# A nanobody against an acidic surface with a hydrophobic patch

How do you grip a surface that mixes carboxylates, greasy side chains and exposed backbone? Covering hydrophobic groups pays, but any polar group buried along the way needs a partner to replace its water. That is the problem posed by this site on a Post-SET domain-containing protein from Actinomycetota.

Here is the target: MGTREERIGKNEALFREVNERIREITTYDEDAEFLCECGDATCTEAIHMTLGEYEGLRADPTHFAVIAGHELPDVEQVILQNDRFAVVEKGIGDATKVALETDPRS

And here is our starting nanobody: QVQLAESGGGLVQPGGSLRLSCSASGGIDRFSVMGWYRQAPGKQRELVASILIAFPSLTNYADSVKGRFTISRDNVEKRVYLEMNNLKPEDTAVYYCNARRRGVQYWGQGTQVTVSS

Here is the predicted structure of the unmutated complex.
Amino acid sequence: MGTREERIGKNEALFREVNERIREITTYDEDAEFLCECGDATCTEAIHMTLGEYEGLRADPTHFAVIAGHELPDVEQVILQNDRFAVVEKGIGDATKVALETDPRS
Amino acid sequence: QVQLAESGGGLVQPGGSLRLSCSASGGIDRFSVMGWYRQAPGKQRELVASILIAFPSLTNYADSVKGRFTISRDNVEKRVYLEMNNLKPEDTAVYYCNARRRGVQYWGQGTQVTVSS
Repeated sequence: MGTREERIGKNEALFREVNERIREITTYDEDAEFLCECGDATCTEAIHMTLGEYEGLRADPTHFAVIAGHELPDVEQVILQNDRFAVVEKGIGDATKVALETDPRS
Repeated sequence: QVQLAESGGGLVQPGGSLRLSCSASGGIDRFSVMGWYRQAPGKQRELVASILIAFPSLTNYADSVKGRFTISRDNVEKRVYLEMNNLKPEDTAVYYCNARRRGVQYWGQGTQVTVSS
């Protein structure tokens, strides 16, 4: 049903909004601890990212960074991964629409 | 209209090397992530490697190719490359360039890579 996918998308978008605030207060060329942007609203995991990595992530509103193992394979696909985090892309359709509609950089 | 063009496929002996190249009409900087997928007969298309265009040190590889394949981009030629070393018969497949932007995927026509003695 669309309700679970909408809830997941809203949770991810909320974490993304917090990370945008963290980005705002982070000085140029510093790394920062960003929140895991998974669909679990109770997640408290942090991801260490360079600002270059974070800015590259935000260039596409359908992409989110999560701790490995926090991805939800039925609604998203891992498209990039290193030893600190995975980047997921929302699946085609409703989940992608939520990600696009809530884009903080539009 | 976006057109992706692959080159560099061919026939090679086990242990050999190939370099695949992908270009995009209008350039590659419009995309967030680009990469390579492959499909062998009777199998599903699988991710081989991907690269974040704006920050190319962020890459990903399938376990089966780690240490043997390298994905990179070239800012001057505006291309994405896949360097394939120590090729094995299991690497035989059609290789497809993939590009992603705002929830839309674009695919090339594919280039055949055949590893056979």

Every structure, and every gain, loss or tie in binding, is a computational estimate rather than a measurement. Numbering runs sequentially along each chain, with no antibody scheme. A script chooses the edits, all in the binder, and applies them to the best design so far, which we call the template.

## Design 1

Following Ser32→Ile/Leu52→Asn/Leu58→Asn/Arg102→Ile, the nanobody is predicted to bind far more weakly. No reliable pose emerges, so consider what we remove. In CDR1, Ser32 hydrogen-bonds to the target's Asp60. In CDR2, both leucines lean on the target's Leu80. In CDR3, Arg102 forms a salt bridge with the target's Asp103. We cannot tell which loss matters most.

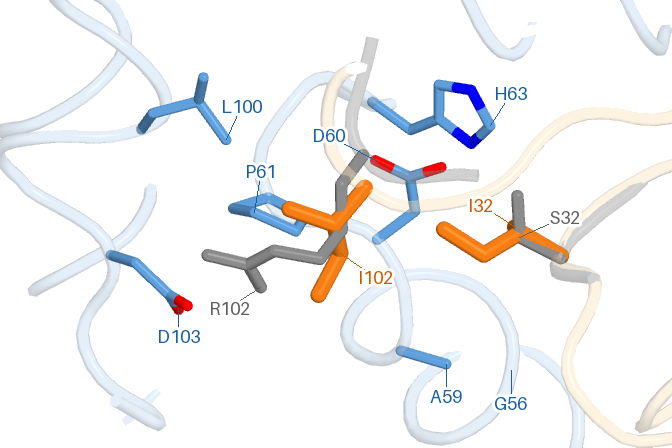
Arg102→Ile and Ser32→Ile are laid onto the template's pose, with old side chains gray, new ones orange and target residues, including Asp60 and Asp103, blue. Only one of the repeated predictions is pictured each time, with dashes for its possible hydrogen bonds; the discussion ignores those that don't recur across predictions.

## Design 2

Next comes Ser50→Asn/Ala54→Lys, and predicted binding improves. Asn50 keeps serine's hydrogen bond to the backbone of the target's Ile79. Lys54, like the alanine, only grazes the target, and the binder's Val33 actually loosens its packing. Extra positive charge may suit this acidic protein, but the contacts offer no clear explanation. This becomes our template.

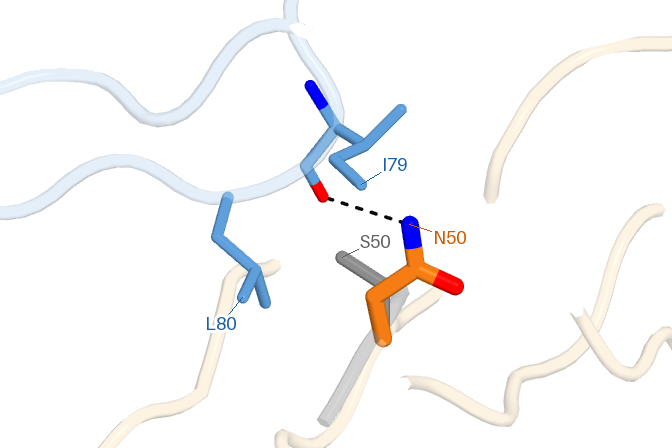
Ser50→Asn is shown beside the target's Ile79 and Leu80.

## Design 3

Val33→Glu/Leu52→Val, compared with the template, is predicted to reduce affinity sharply. We get no dependable pose. Val33 sits near the target's His63, Ile79 and Leu80, plausibly a costly place to bury a carboxylate, though shortening Leu52 could also contribute.

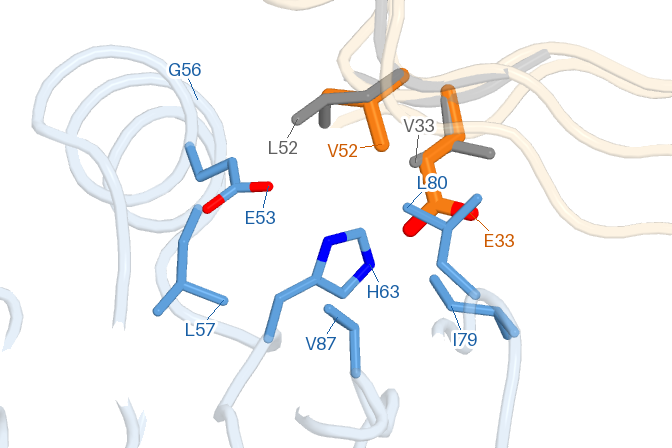
Leu52→Val and Val33→Glu are laid onto the template's pose near the target's Gly56, His63, Ile79 and Leu80.

## Design 4

With Phe55→Val/Arg100→Asn in place, computed binding falls steeply. The phenyl ring lies against the target's helix at Gly52 and Glu53, whereas valine meets Gly56. Neutral Asn100 cannot replace arginine's salt bridge to the target's Glu89. The pose also shifts, and the binder's Ser32 loses its hydrogen bond.

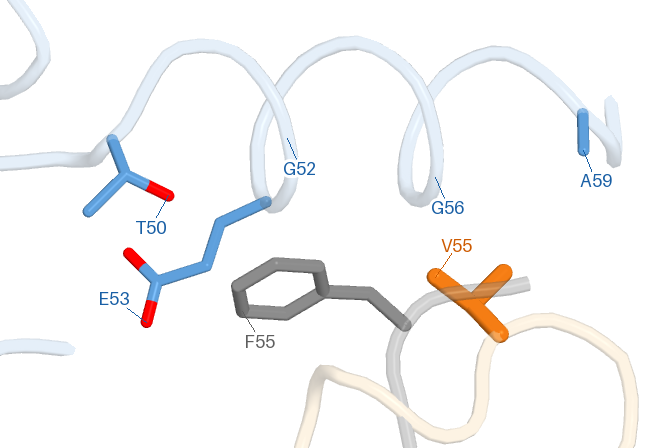
Phe55→Val is shown by the target's Gly52, Glu53 and Gly56.

## Design 5

For Arg102→Val/Gly103→His, the prediction is strongly unfavorable. Val102 keeps the backbone hydrogen bond to the target's Asp60 but gives up the Asp103 salt bridge and the Pro61 contact. His103 trades glycine's backbone bond to the target's Thr62 for one to the Lys90 backbone, plus fresh packing nearby. Apparently those new contacts do not repay the losses.

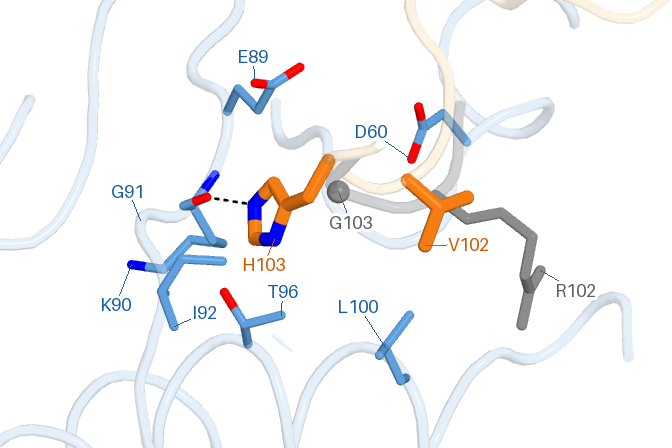
Arg102→Val and Gly103→His are shown with the target's Asp60, Glu89, Lys90 and Leu100.

## Design 6

Following Ser32→Leu/Ile51→Val, we expect much weaker binding. The model finds no convincing pose. Ile51 only brushes the target's Leu80, so suspicion falls on Leu32, which is bulkier than serine and has no hydroxyl to offer the target's Asp60.

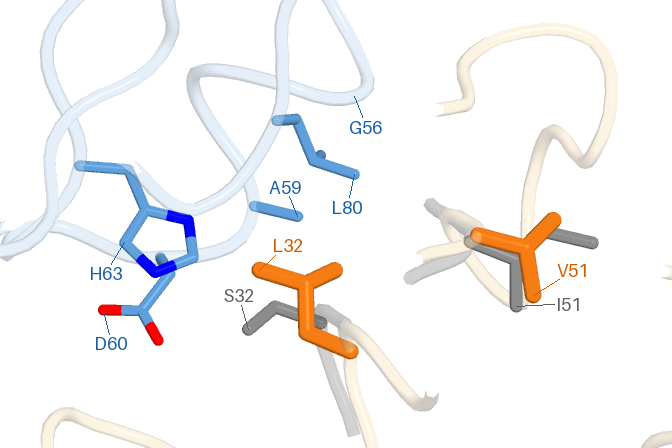
Ser32→Leu and Ile51→Val are shown near the target's Asp60 and Leu80.

## Design 7

Now take Asn50→Trp/Phe55→Asn/Arg101→Gln/Gly103→Ser: predicted binding worsens greatly. The pose is uncertain. We have put a large indole where a small amide meets the target's Ile79 backbone, removed the ring from its helix, dropped a positive charge near its Asp60 and stiffened CDR3. Any of these might hurt.

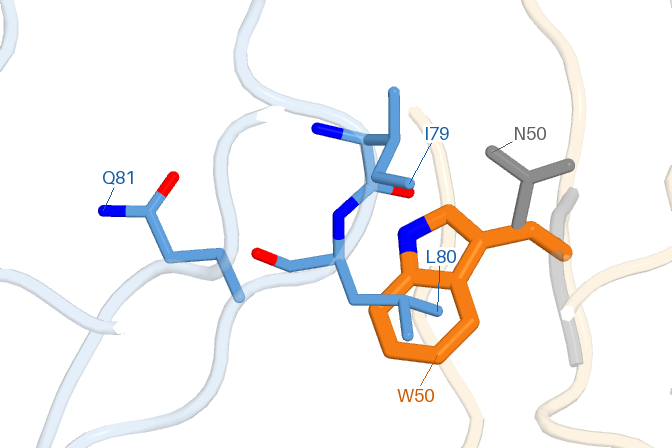
Asn50→Trp is laid onto the template's pose beside the target's Ile79, Leu80 and Gln81.

## Design 8

Ser32→Arg/Leu58→Tyr is predicted to cut affinity far below the template's. Again, no pose can be trusted. Arginine beside the target's Asp60 sounds attractive, but it needs room. So does tyrosine, where Leu58 nestles against the target's Leu80, Asn82 and Phe85. Crowding at either spot is plausible.

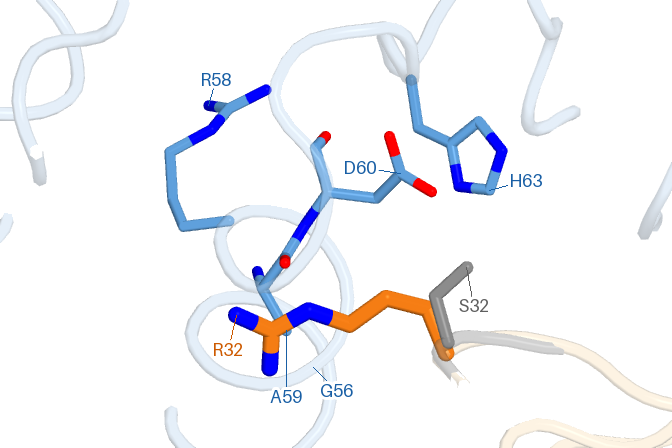
Ser32→Arg is laid onto the template's pose near the target's Ala59, Asp60 and His63.

## Design 9

With Ser32→Gly/Thr59→Val in place, predicted binding rises. Glycine surrenders the hydrogen bond to the target's Asp60, and Val59, like threonine, hardly reaches the target. But the binder's Val33 regains its packing against the target's His63 and Ile79. Perhaps smallness at position 32 matters more than the hydroxyl. We carry both edits forward.

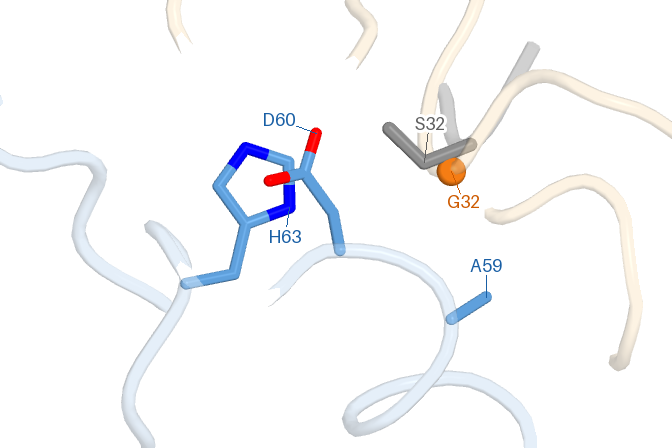
Ser32→Gly is shown near the target's Ala59, Asp60 and His63.

## Design 10

For Asn50→Gln/Gly103→Gln, the computed effect is strongly unfavorable. No credible pose remains. An extra methylene at position 50 may misplace the amide that bonds to the target's Ile79 backbone. Alternatively, CDR3 may need glycine's flexibility near the target's Thr62.

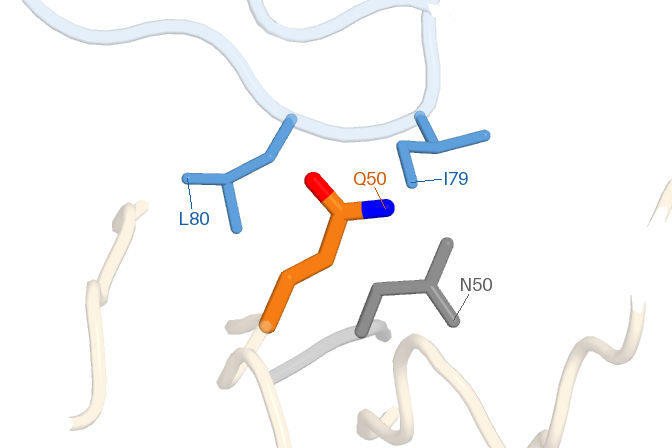
Asn50→Gln is shown beside the target's Ile79 and Leu80.

## Design 11

Following Val33→Thr/Leu58→Ile, modelled binding is far weaker. Thr33 gains a hydrogen bond to the target's Ile79 backbone, and Ile58 still reaches its Leu80 and Phe85. Yet the pose moves, and the binder's Leu52 loses its packing against the target's Gly56 and Leu80. Even conservative edits can reseat an interface.

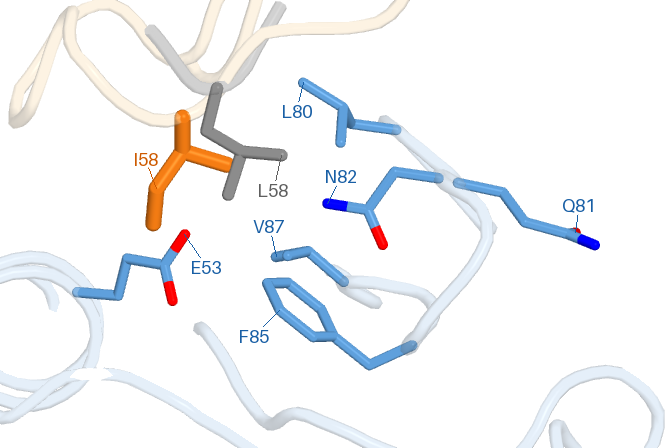
Leu58→Ile is shown among the target's Glu53, Leu80, Asn82 and Phe85.

## Design 12

We turn to Val33→Ile/Asn50→Ser/Leu52→Asn/Ser57→Asp, and predicted binding roughly holds. Ile33 and Asn52 touch the target's Leu80, while Ser50 keeps the Ile79 backbone bond. Position 57, previously idle, now forms a salt bridge with the target's Arg84 and a hydrogen bond with Asn82, but sits near the like charge of Glu53. The binder's Arg102 also loses its backbone bond. Gains and losses seem to cancel, and the template stays.

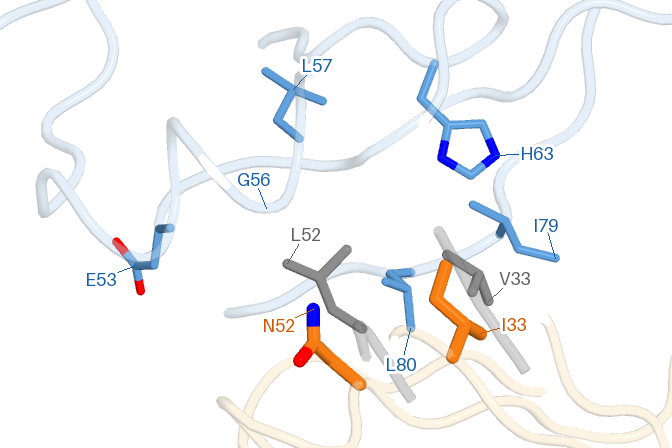
Val33→Ile and Leu52→Asn are shown near the target's Gly56, His63, Ile79 and Leu80.

## Design 13

Gly32→Glu/Phe55→Ser/Leu58→Val/Arg100→Val is predicted to lower affinity greatly relative to the template. Without a reliable pose, we can only reason from chemistry: an acid arrives beside the target's Asp60, hydrophobic side chains shrink, and its Glu89 loses a salt-bridge partner.

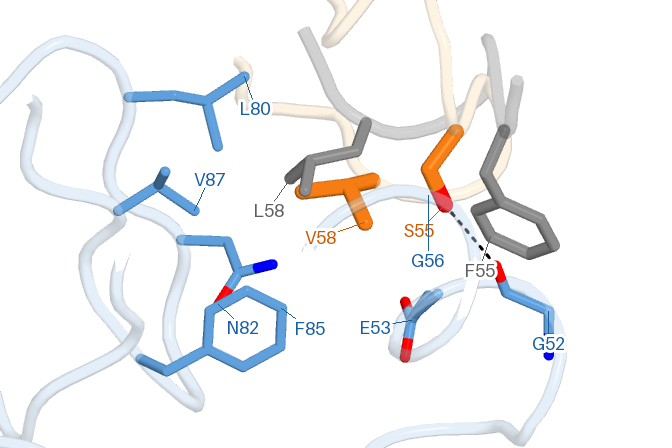
Leu58→Val and Phe55→Ser are shown with the target's Gly52, Glu53, Leu80 and Phe85.

## Design 14

With Leu52→Val/Val59→Thr in place, computed binding stays about level. Val52 keeps contact with the target's Gly56 but lets go of Leu80, and Thr59 remains peripheral. The template is unchanged. Since valine is tolerated here, Glu33 looks the likelier culprit in design 3, although the templates differ.

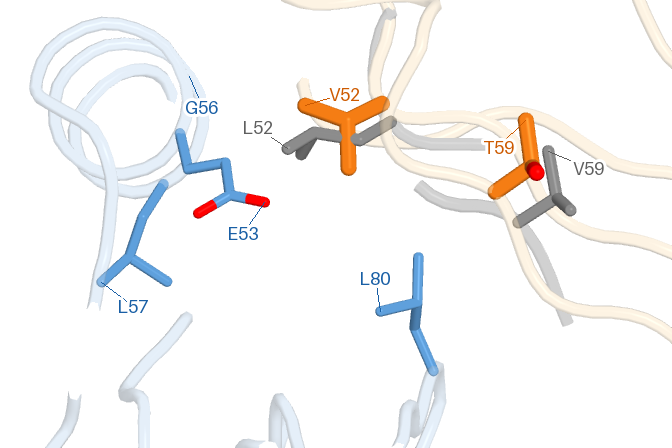
Leu52→Val and Val59→Thr are shown with the target's Gly56 and Leu80.

## Design 15

For Leu52→Ser/Leu58→Gly, the prediction is heavily unfavorable. Ser52 still touches the target's Leu80, but Gly58 has no side chain to cover that residue or Phe85. The pose shifts, and the binder's Val33 loses its packing. New backbone hydrogen bonds to the target's Val78 and Gln81 apparently cannot make up for the lost hydrophobic cover.

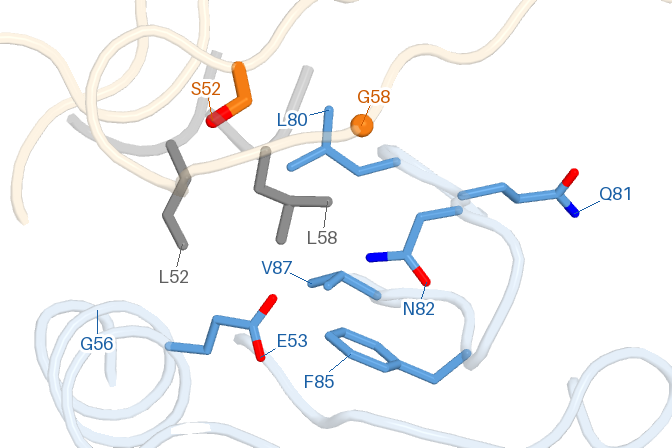
Leu58→Gly and Leu52→Ser are shown near the target's Gly56, Leu80 and Phe85.

## Design 16

Following Gly32→Ser/Leu52→Asn/Val59→Thr/Val104→Leu, the nanobody is predicted to bind more strongly. Ser32 restores the hydrogen bond to the target's Asp60. Asn52 preserves leucine's contacts with the target's Gly56 and Leu80 and adds a hydrogen bond to the Gly56 backbone. Thr59 pairs backbone to backbone with the target's Gln81, while Leu104, like valine, makes no lasting contact. The added polar bonds may explain the gain, but no edit is isolated. We keep them all.

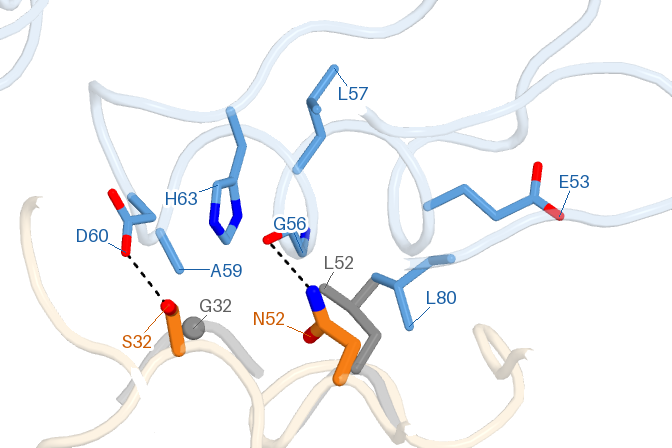
Leu52→Asn and Gly32→Ser are shown with the target's Gly56, Ala59, Asp60 and Leu80.

## What this target asks of a binder

Design 16 is our best overall, with a confidently modelled interface and predicted binding far better than the start's. Its net edits are Ser50→Asn/Leu52→Asn/Ala54→Lys/Val104→Leu.

Here is its sequence: QVQLAESGGGLVQPGGSLRLSCSASGGIDRFSVMGWYRQAPGKQRELVANINIKFPSLTNYADSVKGRFTISRDNVEKRVYLEMNNLKPEDTAVYYCNARRRGLQYWGQGTQVTVSS

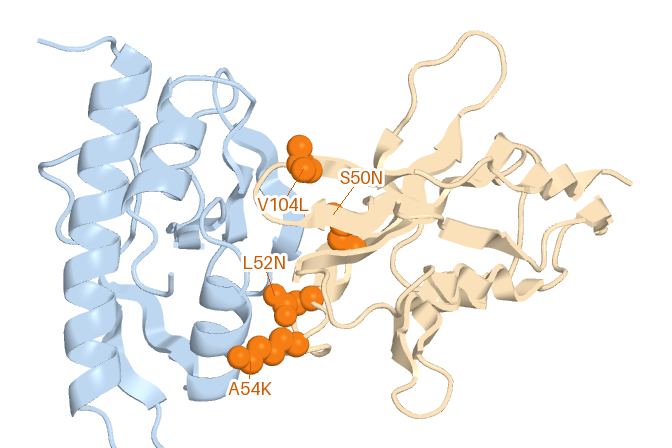
The final complex shows the target in pale blue and the binder in pale orange, with side chains that differ from the start as orange spheres.

Because edits always come in groups, these lessons are inferences. The predictions favor keeping the binder's hydrophobic contacts: valine or perhaps isoleucine at 33 near the target's Leu80, Phe55 against its helix and Leu58 against its Phe85. They favor binder arginines at 100 and 102, paired with the target's Glu89 and Asp103. Every design that replaces Phe55, Leu58, either of those arginines or the neighboring Gly103 is predicted to bind far worse.

Elsewhere in the binder, they favor compact side chains: serine or glycine at 32, and asparagine or serine at 50 to reach the target's Ile79 backbone. Position 52 accepts leucine, valine or asparagine, the last able to bond to the target's helix. They discourage bulk at 32 and 50, and acids at 32 and 33. Above all, they argue against buying a new contact at the cost of those that seat the binder.